Scientist: The target is UPF0102 protein EYP82_06260 from Aquificota, possibly just one domain of it: MNKRKIGIQKENLAVNYLKNKGYKIIKQNFYTKYGEIDIIAKNKDTLVFIEVRSKSYNKFGTPEETINKTKQRKIINTAKIFLKNYNLDFEEIRFDVIAIFEENINHIENAFHLE

The starting antibody Fv, with its heavy (HC) and light (LC) chains each numbered sequentially, is: VH: QVQLQQSDAELVKPGASVKISCKASGYTNTDYNMHWVKQKPEQGLEWIGYISIKNGEGKYNEKFKGKATLTADKSSSTAYMQLNSLTSEDSAVYFCKMGKHGYWGQGTTLTVSS VL: DIVMTQSQKFMSTSLGNRVSVTCKASQNIFDLLAWFQQKPGQSPKTLIYSFNERLSGVPDRFTGSGSGTDFTLTINNVQSEDLAEYFCQQSVRTPRTFGGGTKLEIK

Colleague: All structures and effects on binding here are computed by a model rather than measured.

Scientist: What does HC K100->Y, in CDR-H3, do?

Colleague: It is predicted to destabilize the complex severely. The lysine lies against D89 in a target loop, whereas with tyrosine the model cannot place the antibody reliably, so there are no new contacts to interpret. A flexible, positive side chain plausibly suits that acidic spot better than a bulky, neutral ring. The starting design remains the baseline.

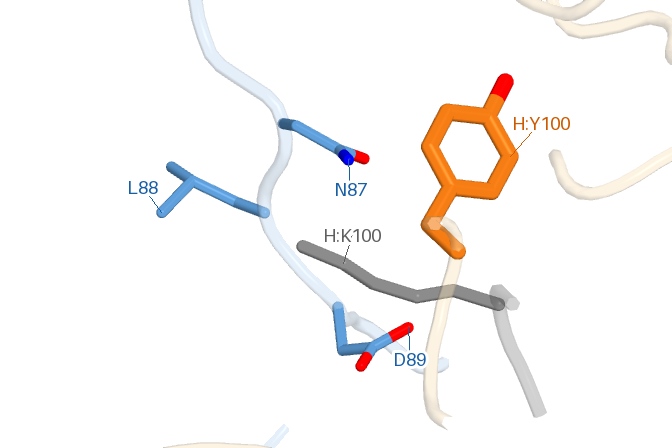
HC K100->Y near target N87, L88 and D89, with the old side chain in gray, the new one in orange and target residues in blue. Throughout, dashed lines are the polar contacts of just the one model drawn; the text goes by what most predictions agree on, which may be fewer bonds.

Scientist: How about LC S91->W, in CDR-L3?

Colleague: The modelled interaction gets weaker, so serine stays. Serine only grazes target F90 and E91, and tryptophan, for all its size, only grazes L83 and F90. Meanwhile HC N33 and H35 switch their hydrogen bonds from target E91 to D89, and HC Y50 loses its bond to target D45. The large ring seems to disturb the polar network without gaining useful packing.

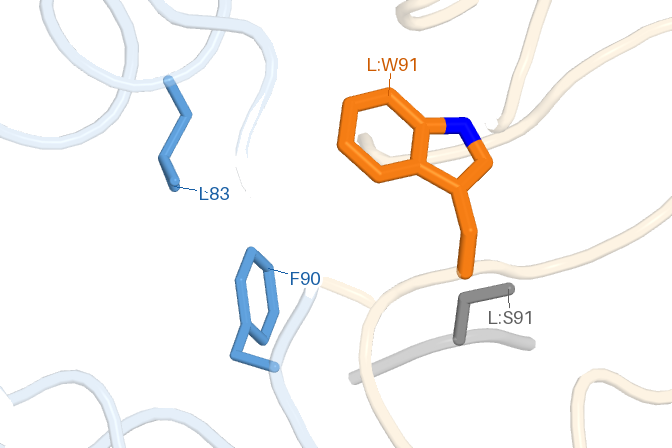
LC S91->W with target L83 and F90.

Scientist: And LC R96->K, in the same loop?

Colleague: That edit is predicted to be advantageous, and it joins the baseline. Like arginine, lysine rests against target E91, forms a salt bridge with it and hydrogen-bonds to its backbone. Elsewhere, the salt bridges from LC D31 to target K80 and from LC E53 to target K84 disappear. The smaller charged tip may fit more comfortably, but the contacts don't explain the gain.

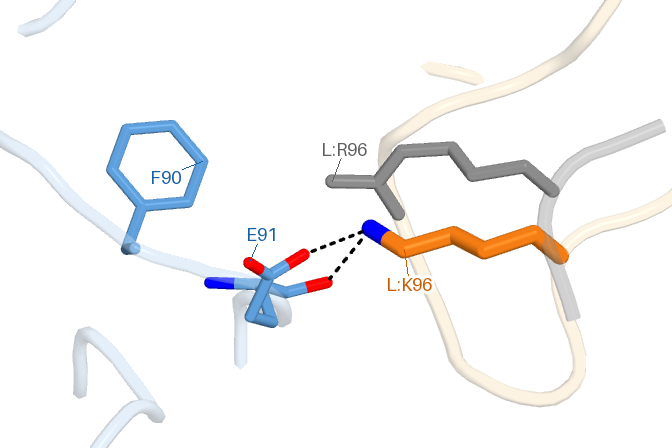
LC R96->K with target F90 and E91.

Scientist: What happens with LC Q27->W, in CDR-L1?

Colleague: It is predicted to be harmless, with no real benefit. Glutamine brushes L114 near the end of the target chain. Tryptophan settles against target H113 instead, while LC F30 loses touch with L114. The changes may roughly cancel, and the baseline keeps glutamine.

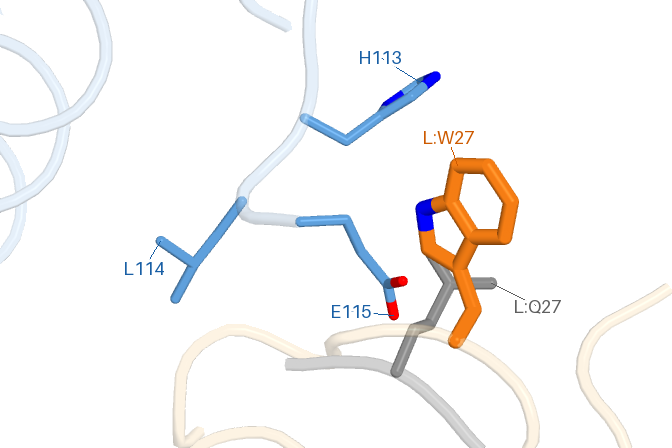
LC Q27->W with target H113, L114 and E115.

Scientist: Suppose the edit is HC K100->P?

Colleague: That design is less likely to bind, by the model, and is set aside. In the baseline, the lysine both touches target D89 and forms a salt bridge with it. Proline contacts N87 and D89 but has no charge to offer. The antibody shifts, with HC N33 and H35 bonding to target D89 instead of E91, and N33 also letting go of target D45. Taken with the tyrosine result, this suggests the positive charge helps hold the antibody in register.

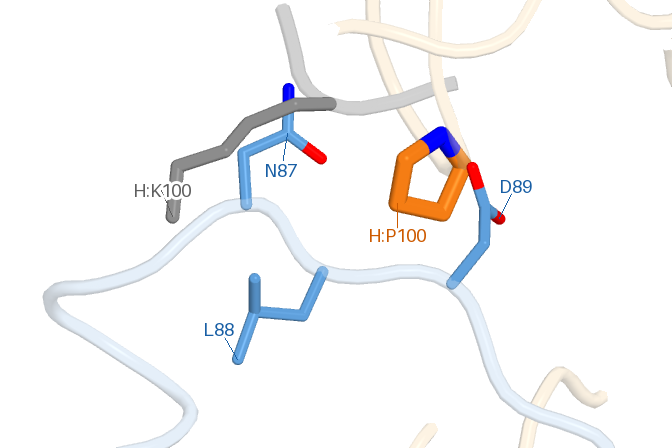
HC K100->P with target N87, L88 and D89, the old binder overlaid on the new pose.

Scientist: What about HC N33->Y, in CDR-H1?

Colleague: The edit is predicted to be damaging, so asparagine stays. Its amide hydrogen-bonds to both D45 and E91 in the target's loops. Tyrosine keeps the bond to D45 and lies across D45, D89 and E91, but loses the bond to E91. HC D31 also ends up near the like-charged target D89. On the light chain, D31 regains its salt bridge with target K80, while F30 slips off target L83. Extra surface contact appears to be a poor trade for a compact donor that reaches both acids.

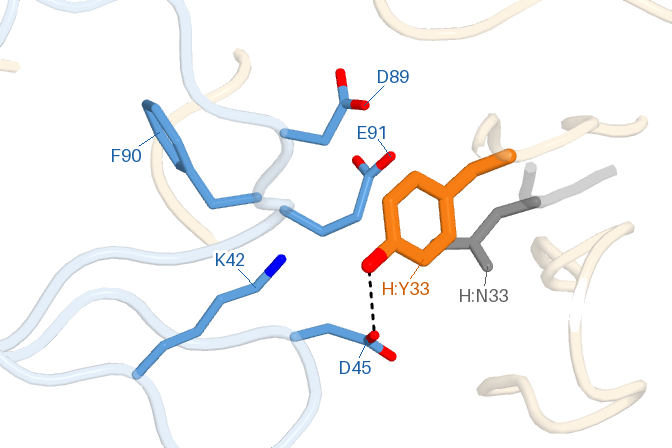
HC N33->Y with target D45, D89, F90 and E91.

Scientist: How does LC F30->L, in CDR-L1, fare?

Colleague: The modelled interaction gets stronger, and the edit is carried forward alongside LC R96->K. Phenylalanine sits on a largely hydrophobic target patch made of helix residues I76, K80 and L83, strand residues I93 and F95, and L114. Leucine keeps all of those except I76. Since it gains no partner, my inference is that a smaller, branched side chain fits the patch more easily than a rigid ring.

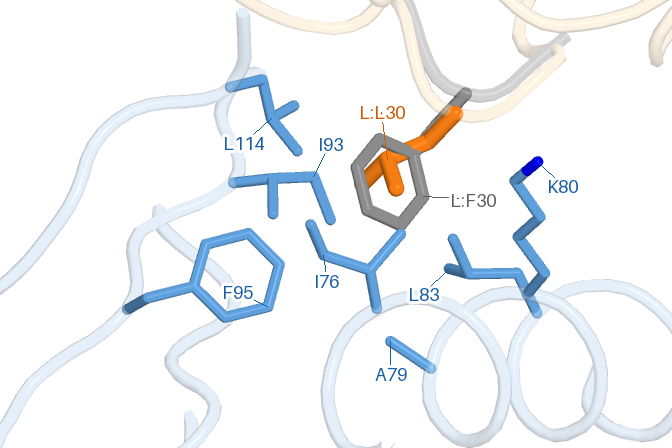
LC F30->L with target I76, K80, L83, I93, F95 and L114.

Scientist: What does the model make of HC N33->I?

Colleague: It is predicted to be harmful, leaving the baseline as it is. Isoleucine touches target E91 but cannot make asparagine's side-chain hydrogen bonds to D45 and E91. Both replacements tried here give up the bond to E91, which suggests that these carboxylates need a well-placed donor more than added bulk.

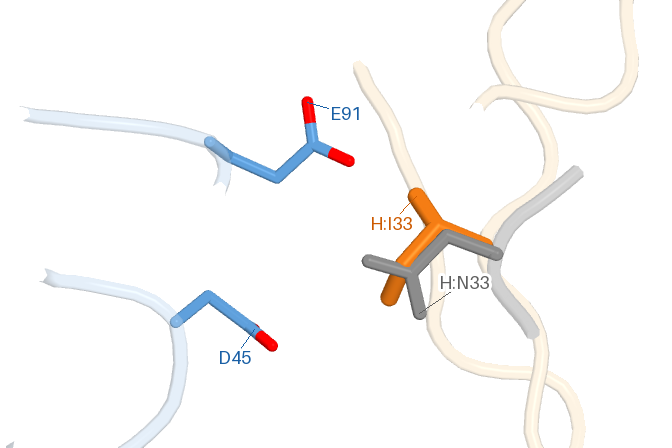
HC N33->I with target D45 and E91.

Scientist: And LC T94->L, in CDR-L3?

Colleague: It is predicted to be tolerated but no better, so threonine remains. Threonine rests on target E92 and hydrogen-bonds to it. Leucine contacts both E91 and E92, and there is a backbone hydrogen bond with E92. Elsewhere, LC K96 loses its packing against target E91, and HC E57 gains a salt bridge with target K44. These small exchanges seem to balance.

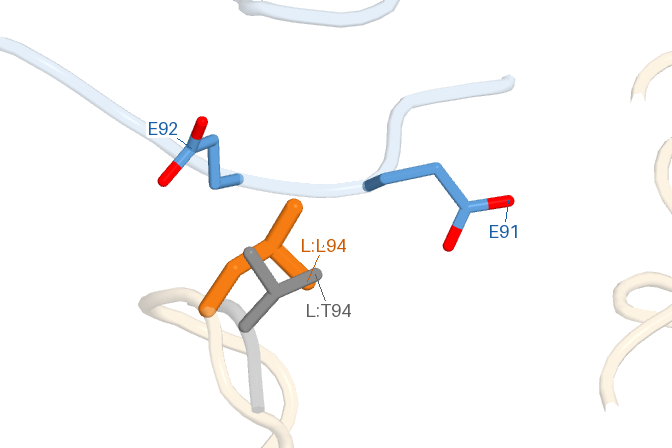
LC T94->L with target E91 and E92.

Scientist: What comes of HC M34->I, in CDR-H1?

Colleague: The modelled interaction is essentially unchanged, and the edit is not kept. Neither side chain makes lasting contact with the target, which probably explains why one hydrophobic residue can stand in for the other. The salt bridge between HC E57 and target K44 appears again, with no net gain.

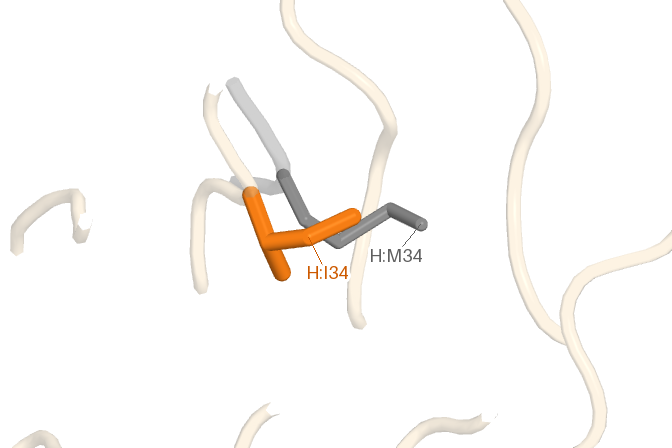
HC M34->I, with no target residue close enough to be drawn.

Scientist: How about LC L30->N?

Colleague: By the model, that design is far less likely to bind, so leucine stays. Leucine covers target K80, L83, I93, F95 and L114, whereas asparagine touches only I93. The salt bridge from HC K100 to target D89 goes as well. Asparagine is close to leucine in size but polar, and phenylalanine also covers this patch, so hydrophobic character seems to be the main requirement, with shape refining the fit.

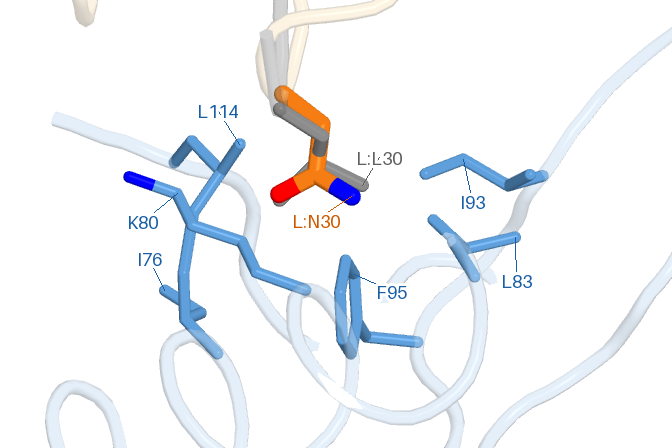
LC L30->N with target I76, K80, L83, I93, F95 and L114.

Scientist: What about LC S91->L?

Colleague: The prediction is neutral, and the baseline keeps serine. Where serine skims target F90 and E91, leucine skims only F90. Judging from this and the tryptophan design, the position has room for a medium side chain but not a very large one, and neither finds much to grip.

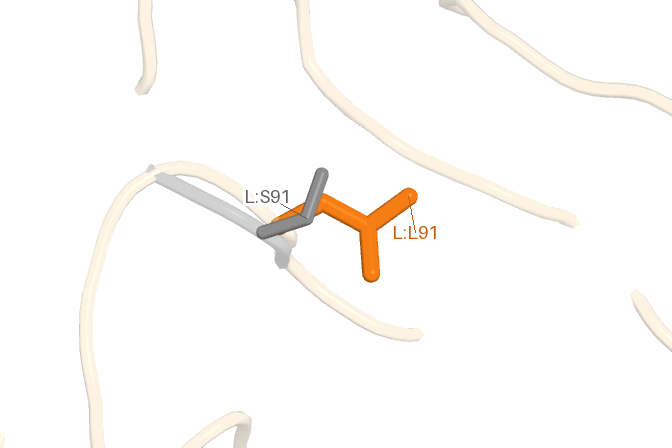
LC S91->L, with no target residue close enough to be drawn.

Scientist: And HC E57->D, in CDR-H2?

Colleague: Shortening that acid is predicted to be harmless, though not helpful, so glutamate remains. It makes only glancing contact with target K44, and aspartate has no consistent contact at all. That charge pair seems to be peripheral, since neither forming it in earlier designs nor losing touch here comes with much change.

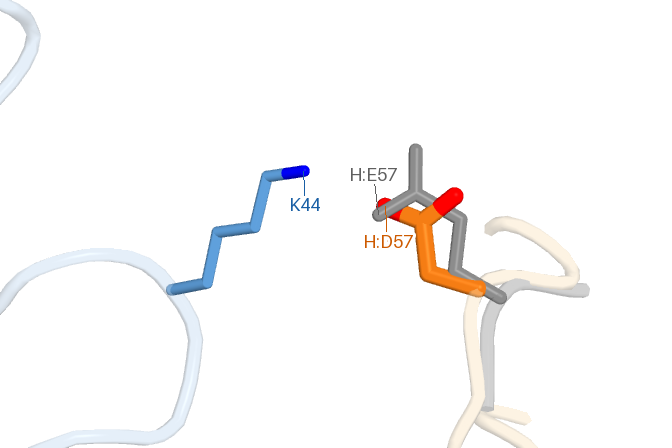
HC E57->D with target K44.

Scientist: What does LC S50->P, in CDR-L2, do?

Colleague: It is predicted neither to stabilize nor to destabilize the complex, and it is not adopted. Serine is just within reach of target K84, and proline makes no lasting contact. The neighbouring LC F51 comes to rest on L83 and K84 of the target helix, while LC L30 loses contact with target F95. Packing appears to be redistributed rather than improved.

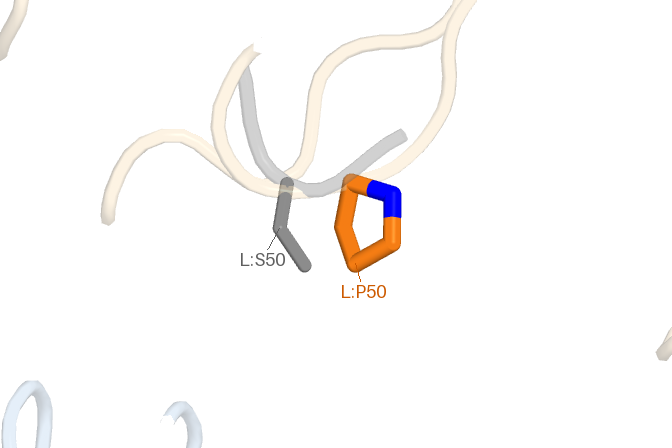
LC S50->P, with no target residue close enough to be drawn.

Scientist: And LC T94->I?

Colleague: This edit is predicted to be tolerated, with no gain, so threonine stays. Isoleucine has the same branching near the backbone and still lies against target E92, but the hydrogen bond is gone. As leucine is also accepted, threonine's hydroxyl looks dispensable.

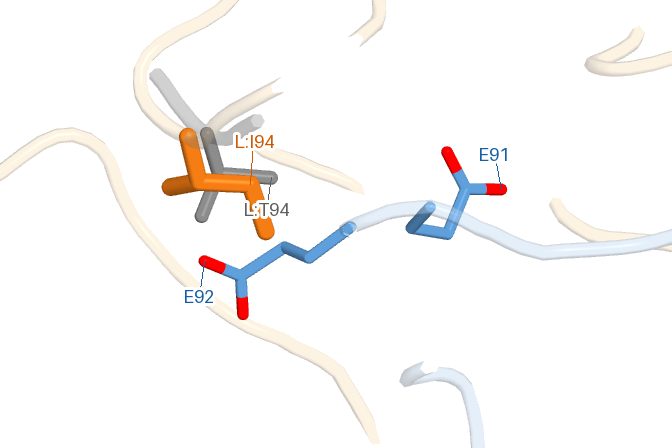
LC T94->I with target E91 and E92.

Scientist: Which design comes out best overall?

Colleague: The one carrying LC F30->L + LC R96->K. It is far more likely to bind than the starting design, by the model, and its interface is predicted with confidence. Its sequence is: VH: QVQLQQSDAELVKPGASVKISCKASGYTNTDYNMHWVKQKPEQGLEWIGYISIKNGEGKYNEKFKGKATLTADKSSSTAYMQLNSLTSEDSAVYFCKMGKHGYWGQGTTLTVSS VL: DIVMTQSQKFMSTSLGNRVSVTCKASQNILDLLAWFQQKPGQSPKTLIYSFNERLSGVPDRFTGSGSGTDFTLTINNVQSEDLAEYFCQQSVRTPKTFGGGTKLEIK

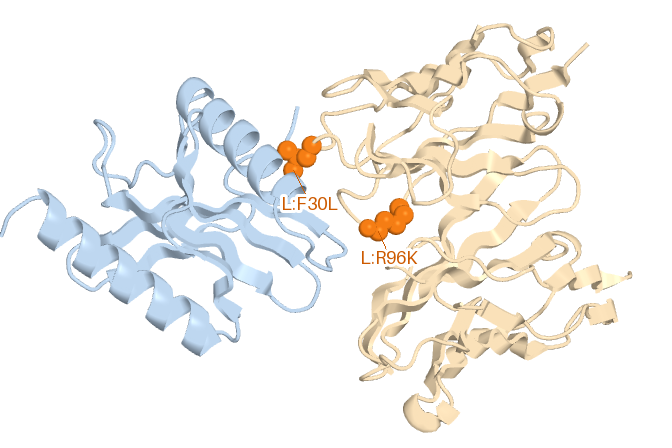
The whole final complex, with the target in pale blue, the binder in pale orange and the side chains that differ from the start as orange spheres.

Scientist: So what does this target want from a binder?

Colleague: The predictions favor hydrophobic cover on one patch and precise polar contacts on the acidic patch beside it. The first, around target L83, I93, F95 and L114, takes a nonpolar side chain at LC 30, with leucine preferred to phenylalanine. LC L32 and V92 add packing nearby.

On the acidic patch, the predictions favor lysine at HC 100 for target D89, lysine over arginine at LC 96 for target E91, and asparagine at HC 33 to bridge target D45 and E91. HC H35, Y50 and K59 complete that network by engaging target E91, D45 and E92 respectively, although no edit tests them.

LC 27, 50 and 94 and HC 34 and 57 accept the substitutions tried without predicted benefit. The things to avoid are a polar residue like asparagine at LC 30, an uncharged one at HC 100, bulky or greasy replacements at HC 33, and a ring as large as tryptophan at LC 91.